A nanobody against a bacterial DNA polymerase beta domain protein

The binder covered a mixed surface of helix, strand and loop on a bacterial DNA polymerase beta domain protein, where hydrophobic side chains lay among charged ones. All structures and binding effects described here came from computation, not measurement.

Target sequence: MKREQIVQILRQYKHEVEKEHGISKMGIFGSVARNESTQASDIDVFVEMIKPDLFALAGIKNDLESKFKKSVDVVLYGKYTNNFLKQRIDRDALYV

Starting nanobody: QVQLVESGGGVVQPGRSLRLSCAASGFTISDASIGWYRQAPGKQRELVASILGEEGYANYADSVKGRFTISRDNSKNTMYLQMNSLKPEDTAVYYCAKFDAGFGNPQVAYWGQGTQVTVSS

Predicted structure:
């Protein structure tokens, strides 16, 4: 699955669930965002929520793994996020 | 040398209450992301409740909402899980955990040893 297909699916997904989960930002980062992914690569997704919730994030992970048929890492992006992880996300981010 | 030590488990009848404690050392609990997991026999560990960061957003699994309350006492560097209206399906080993915050399927950086909770008549 190419980066542009992943972005399109993720954009539609965000539109479907953003009110339910209070999502303010969503996107991809990592090897997929850099267009350096292989078939074995995970899809790295970041989410910013108005009220952070690990249970909602787990639901988002499950939904996206079903849609992409691949492993998806979903991370919360916010002031509680590790600074090194934030820098990684900020450098690579493709917002949807 | 992060350590998490659970206590307060036991055997109780359905409908009763227990309070679990998790004494933390090696980090300050007041700005950490922490939570409680449980593992029933033959099941995977599941997140039960979490407190995220300094703002202390608390969230709960649907199966325990309204019955369990997570809290922390910063002066004792201790996290608690108040478990009310206990049911047999709450029977599990309960673990406290410190997260690497920001993961949706959170990477647990440190686990406690676990404390057994058994709910039976």
């Amino acid at each position: 699955m190419k980066r542009e297909q992943i972005v399109q699916i993720l954009r539609q997904y965000k539109h479907e669930v953003e009110k339910e989960h209070g999502i303010s930002k969503m996107g991809i980062f990592g090897s997929v965002a850099r267009n350096e992914s292989t078939q074995a690569s995970d899809i790295d997704v970041f989410v910013e929520m108005i009220k952070p919730d690990l249970f909602a994030l787990a639901g988002i992970k499950n939904d996206l793994e079903s849609k992409f048929k691949k492993s998806v890492d979903v991370v919360l992006y916010g002031k509680y996020t590790n600074n090194f992880l934030k820098q990684r996300i900020d450098r690579d981010a493709l917002y949807v | 040398q992060v350590q998490l030590v659970e206590s307060g488990g036991g055997v109780v009848q359905p409908g009763r209450s227990l309070r679990l404690s998790c004494a933390a050392s090696g980090f300050t609990i007041s700005d950490a992301s922490i939570g409680w997991y449980r593992q029933a026999p033959g099941k995977q560990r599941e997140l039960v409740a979490s407190i995220l960061g300094e703002e202390g957003y608390a969230n709960y699994a649907d199966s325990v909402k309204g019955r369990f309350t997570i809290s922390r006492d910063n002066s004792k560097n201790t996290m608690y899980l108040q478990m009310n209206s206990l049911k047999p399906e709450d029977t599990a080993v309960y673990y406290c955990a410190k997260f690497d915050a920001g993961f949706g399927n959170p990477q647990v950086a440190y686990w406690g040893q676990g404390t057994q909770v058994t709910v039976s008549s």

Residues were numbered sequentially along each chain, not by an antibody scheme. At the start, binder Leu47, Leu52, Phe99 and Pro106 gathered around target Leu54. In CDR2, Glu55 formed a salt bridge with target Lys79, and in CDR3, Gly104 made a backbone hydrogen bond with target Val74.

The first candidate paired F99I with G104P and greatly strengthened the predicted interaction. Ile99 lay against target Leu54, as phenylalanine had. Pro104, lacking an amide hydrogen, traded the bond to target Val74 for packing against Val75 and Leu85, while its neighbours gained hydrogen bonds to target Asn82 and Asp73. The loop may have been better seated, though neither replacement was tested alone. Both were carried forward.

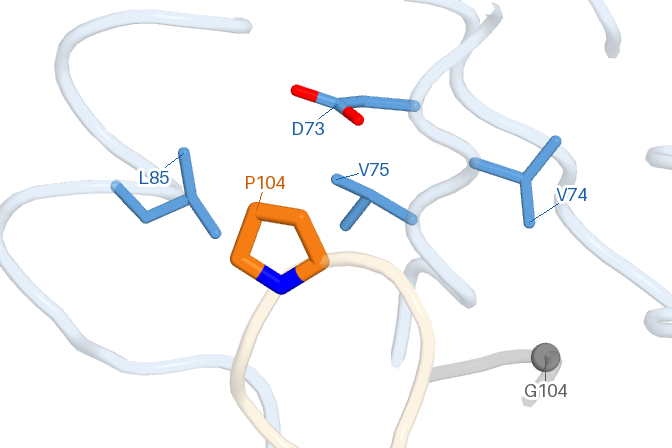
G104P near target Asp73, Val74, Val75 and Leu85, with the old residue overlaid in gray, the new in orange and the target in blue. Each close-up shows one of several predicted models, with close polar atoms joined by dashes; the discussion ignores those that don't recur across predictions.

Introducing P104K and N105R sharply lowered predicted binding relative to this running best. Lys104 formed a salt bridge with target Asp44, and Arg105 with target Asp42 and Asp73. These apparently did not repay the loss of proline's rigidity or of Asn105's hydrogen bonds to target Val74.

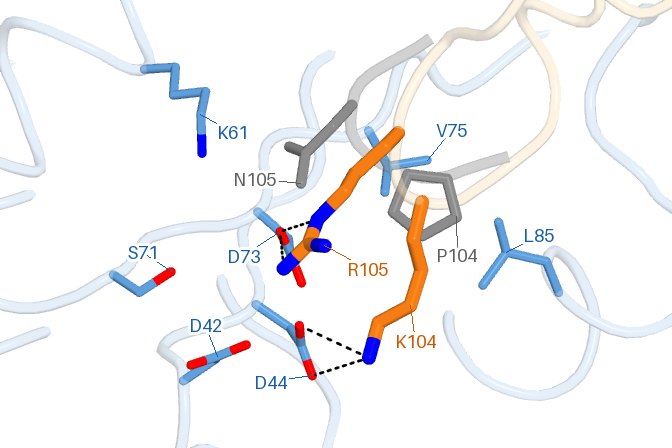
P104K and N105R near target Asp42, Asp44, Asp73 and Val75.

The modelled interaction of the E55Q, Y57V and N105I variant suffered badly. The old side chains had paired with target Lys79, rested on Lys51 and Pro52, and hydrogen-bonded to Asp73 and Val74. The variant could not be placed reliably, so no new contacts explained the decline.

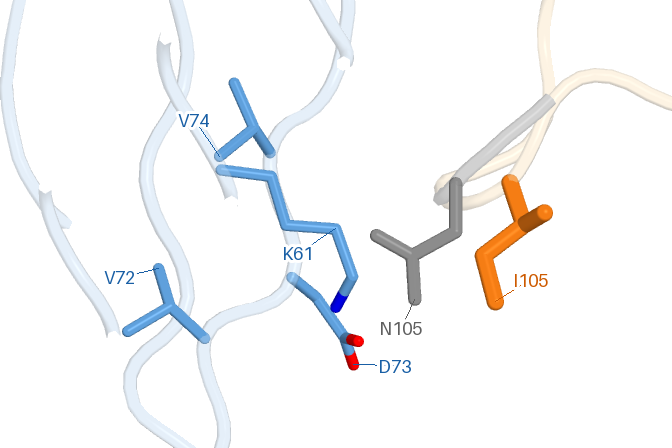
N105I with target Lys61, Val72, Asp73 and Val74.

With A101L, F103G and N105R, the binder was predicted to hold the target more firmly. Leu101 offered target Tyr80 a larger hydrophobic surface, while Gly103 only grazed the target and Arg105 found no lasting partner. The gain may have come partly from CDR2, where Glu54 and Glu55 acquired hydrogen bonds to target Tyr80, and Asn59 to target Asp53. All three replacements entered the running best.

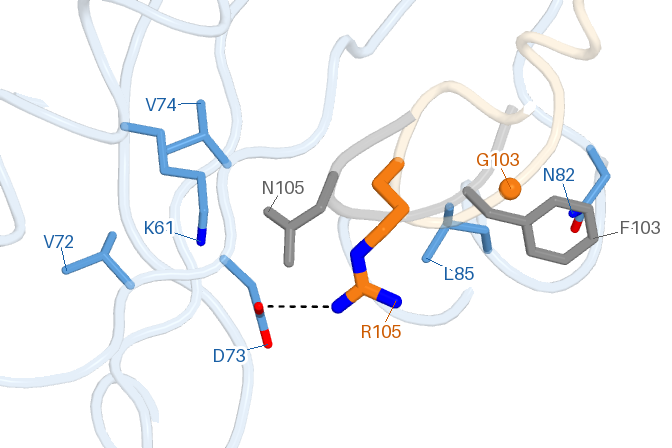
N105R and F103G near target Lys61, Asp73, Asn82 and Leu85.

The combination of A58K and G103I greatly weakened the predicted interaction. Binder position 58 made no steady contact in either form, and Ile103 merely brushed target Val75. Binder Gly102 lost its hydrogen bonds to target Asn82, suggesting that a branched neighbour distorted the loop.

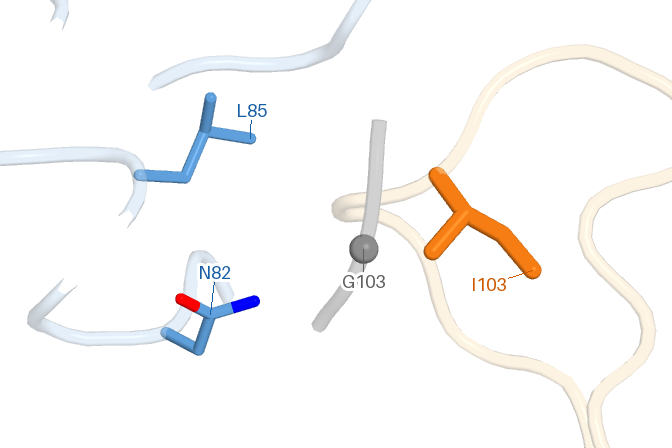
G103I near target Asn82 and Leu85.

Introducing E55Y with G103I lowered computed binding steeply. Tyr55 replaced neither glutamate's salt bridge to target Lys79 nor its hydrogen bond to Tyr80. Ile103 again made scant contact, and the backbone pairing between binder Gly102 and target Asn82 again disappeared.

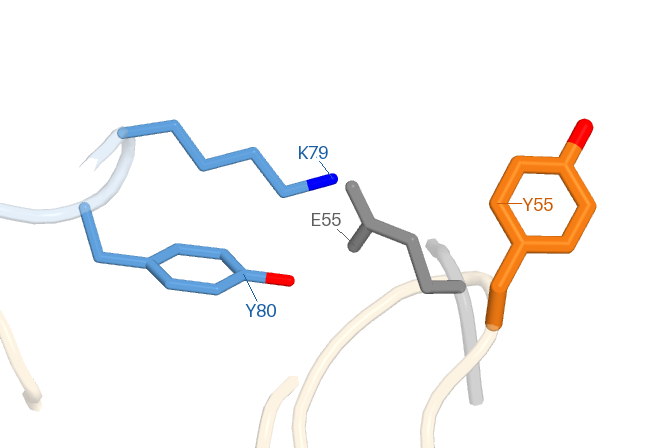
E55Y near target Lys79 and Tyr80.

In the G102R and P106N variant, the predicted interaction suffered heavily. Arg102 leaned on target Asn82 without glycine's backbone hydrogen bonds, and polar Asn106 abandoned target Leu54 and Leu57, which had suited the nonpolar proline ring. CDR2 also lost its bonds to target Tyr80.

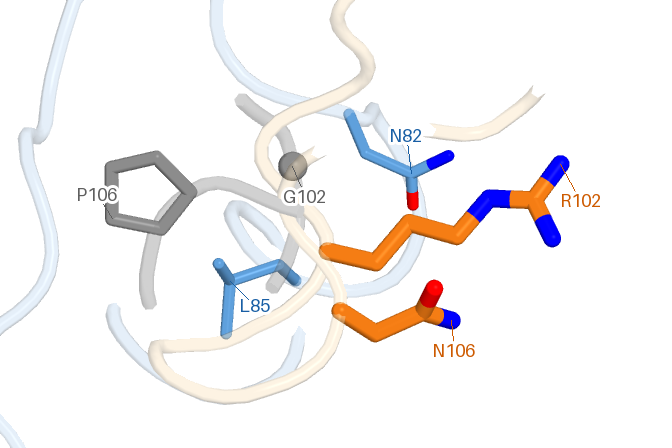
G102R and P106N, with the old binder overlaid on the new pose, and target Asn82 and Leu85.

With S50H, E55Q and P106L, the modelled binder held the target far less firmly. His50 reached target Asp53, Leu54 and Phe55, where serine had hardly made contact, and Leu106 extended to target Leu76. However, neutral Gln55 and its neighbour Glu54 both let go of target Lys79 and Tyr80, a loss that probably outweighed the added packing.

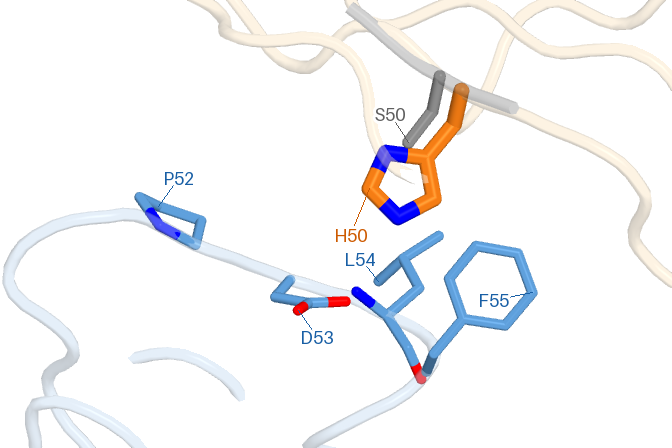
S50H near target Pro52, Asp53, Leu54 and Phe55.

Together, E54W, G102T and P106V severely weakened the computed interaction. Trp54 gave up a salt bridge to target Lys79 and a backbone bond to Tyr80, and Val106 touched target Leu54 but no longer Leu57. Thr102 preserved the bonds to target Asn82, so the visible losses lay at the other two positions.

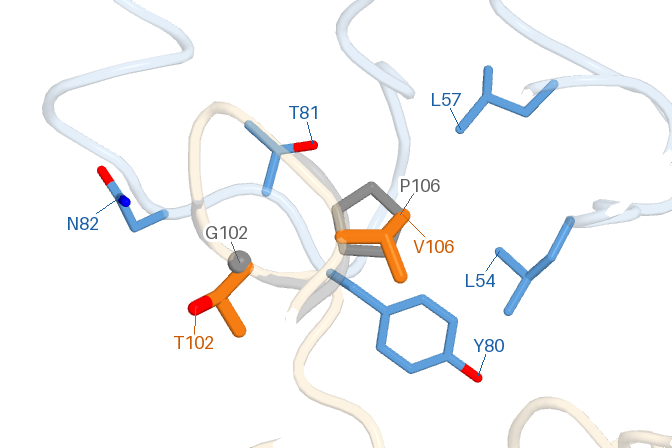
G102T and P106V near target Leu54, Leu57, Tyr80 and Asn82.

Introducing G103W and P106L cut predicted binding by a wide margin. Unlike glycine, Trp103 packed against target Phe29, Leu85 and Arg88, while Leu106 kept proline's partners. Yet CDR2 lost hydrogen bonds to target Tyr80 and Asp53, as though extra bulk in one loop had displaced the other.

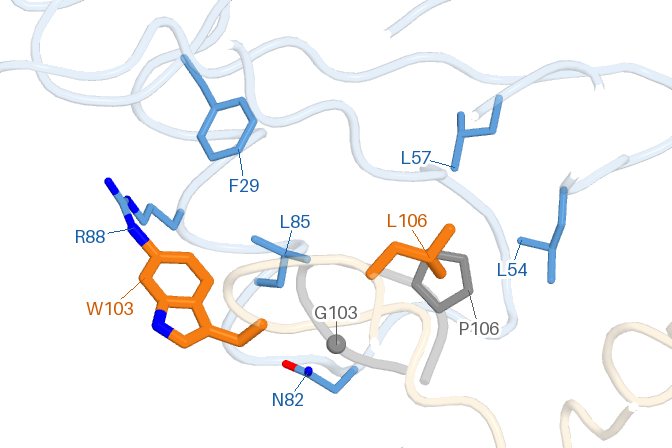
G103W and P106L near target Phe29, Leu54, Leu57, Leu85 and Arg88.

The interaction between the target and the G53P and G102R variant was predicted to suffer greatly. Binder Gly53 had skimmed target Tyr80, and Gly102 had bonded to target Asn82. Losing both glycines may have restricted the loops, but no dependable structure emerged to show it.

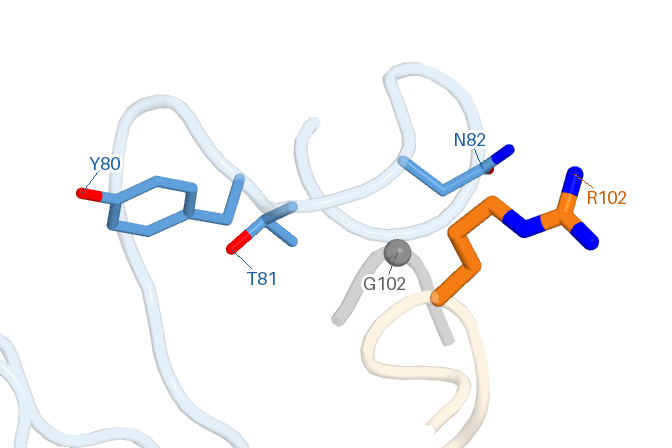
G102R with target Tyr80, Thr81 and Asn82.

With L101Y, G102A and R105E, the binder was expected to hold the target less firmly. Tyr101 spread from target Tyr80 onto Leu54 and Leu76, and Ala102 retained the backbone bonds to target Asn82. Glu105, replacing an unengaged arginine, put a negative charge near target Asp73, a plausible source of repulsion.

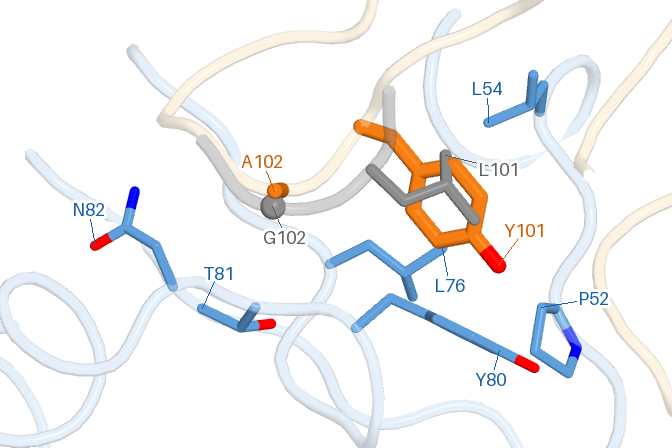
G102A and L101Y near target Leu54, Leu76, Tyr80 and Asn82.

The pairing of L52F and Y57I left the predicted interaction much weaker. Phe52 met target Pro52 and Leu54 just as leucine had, while Ile57 kept target Lys51 but lost Pro52. Aromatic rings stack well on proline, which may explain a preference for tyrosine, although binder Glu55, Pro104 and Pro106 also lost contacts.

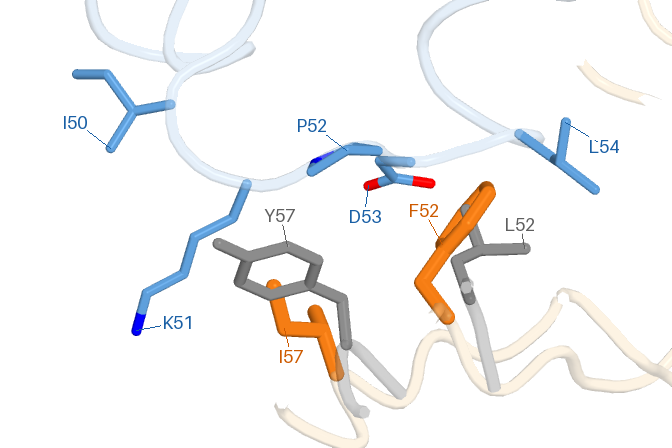
L52F and Y57I near target Lys51, Pro52 and Leu54.

Introducing G53R and R105W greatly lowered modelled binding. Both positions gained contacts, Arg53 hydrogen-bonding to target Tyr80 and Trp105 lying against target Leu57, Lys61 and Val74. But binder Glu54 and Glu55 lost their bonds to that tyrosine, and Glu55 its salt bridge, so the arginine may have disrupted a better arrangement.

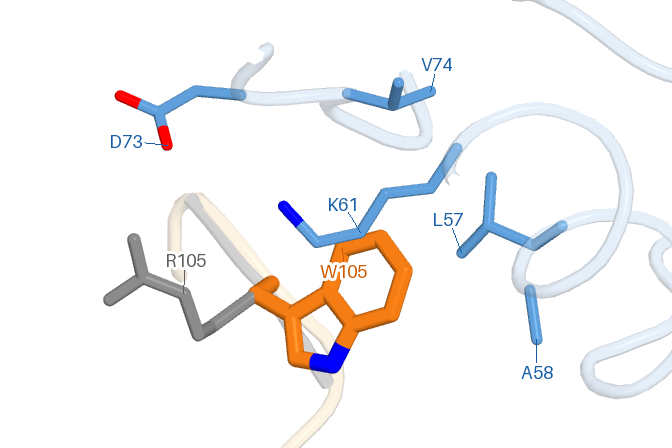
R105W near target Leu57, Lys61, Asp73 and Val74.

In the P104Y and R105N variant, the predicted interaction benefited. Where proline had rested only on target Leu85, Tyr104 also covered target Phe29, Asp73 and Val75 and hydrogen-bonded to Arg88. A ring with a polar tip seemed to suit this hydrophobic patch with charged edges. Asn105, the starting residue, recovered the bonds to target Asp73 and Val74 that arginine had lacked. This candidate became the running best.

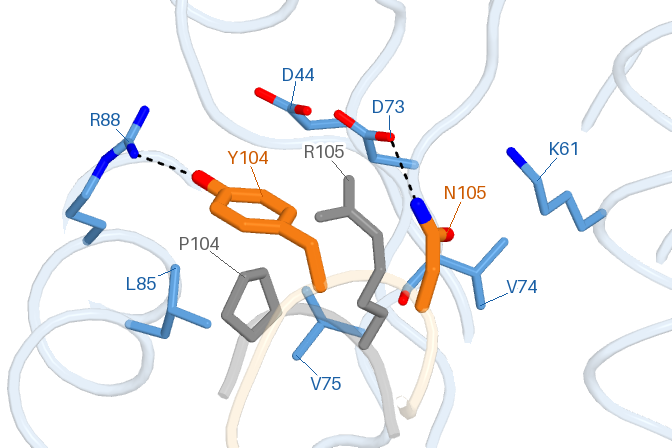
P104Y and R105N near target Asp73, Val74, Val75, Leu85 and Arg88.

With L101I and P106L, the binder was computed to hold the target less firmly. Ile101 still met target Leu76 and Tyr80, and Leu106 still met target Leu54 and Leu57. Binder Asn105 lost its packing against target Asp73, but the contacts otherwise offered little explanation.

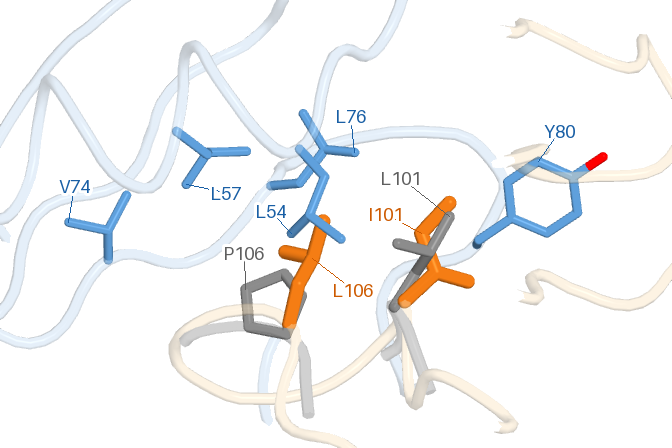
P106L and L101I near target Leu54, Leu57, Leu76 and Tyr80.

The replacements N59Y and G102L sharply weakened the predicted interaction. Tyr59 exchanged asparagine's hydrogen bond to target Asp53 for bonds to the backbone of Lys51 and Pro52, and may have crowded binder Tyr57, which left that proline. Leu102 kept the backbone bond to target Asn82 and added contact with Tyr80.

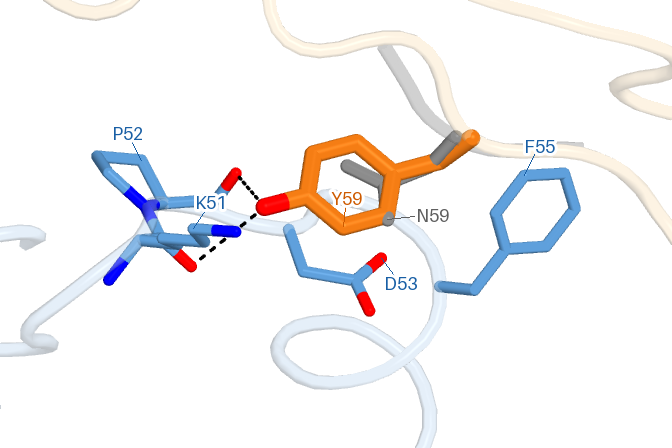
N59Y near target Lys51, Pro52, Asp53 and Phe55.

Introducing A58T and Y104G lowered predicted binding. Binder position 58 remained unengaged, while Gly104 surrendered tyrosine's packing and its bond to target Arg88. Binder Asn105 also lost its hold on target Lys61 and Asp73, suggesting that the ring had helped position its neighbour.

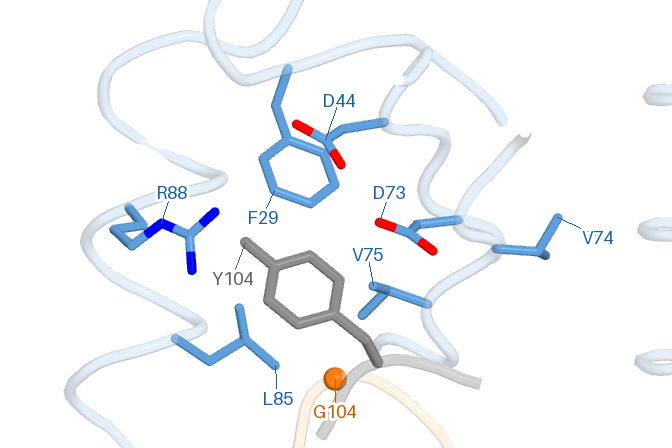
Y104G near target Phe29, Asp73, Val75, Leu85 and Arg88.

The best design overall was the candidate that introduced P104Y and R105N. It differed from the start by F99I, A101L, F103G and G104Y, and was predicted to bind far better, with a confidently modelled interface.

Final nanobody: QVQLVESGGGVVQPGRSLRLSCAASGFTISDASIGWYRQAPGKQRELVASILGEEGYANYADSVKGRFTISRDNSKNTMYLQMNSLKPEDTAVYYCAKIDLGGYNPQVAYWGQGTQVTVSS

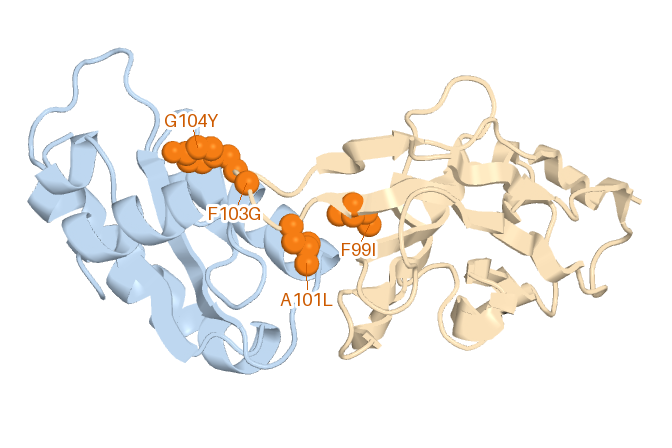
The whole final complex, with the target pale blue, the binder pale orange and the side chains that differ from the start as orange spheres.

The predictions favored a hydrophobic collar around target Leu54 and Phe55, built from binder Leu47, Leu52, Ala61, Ile99 and Pro106. In CDR2 they favored acidic side chains at 54 and 55 facing target Lys79 and Tyr80, an aromatic ring at 57 against target Pro52, and a small amide at 59 for target Asp53. In CDR3 they favored leucine at 101 on target Tyr80, glycines at 102 and 103 with a backbone bond to target Asn82, tyrosine at 104 across the target's Val75 and Leu85, and beside it asparagine at 105 bonding to the target strand.

Because replacements came in groups, these preferences described combinations more securely than single residues. The candidates predicted to fare worse included those that removed the CDR2 acids, put bulk in place of the loop glycines, replaced binder Pro106 or set a negative charge beside target Asp73. Added packing repeatedly failed to help when the hydrogen bonds to target Tyr80 were lost with it.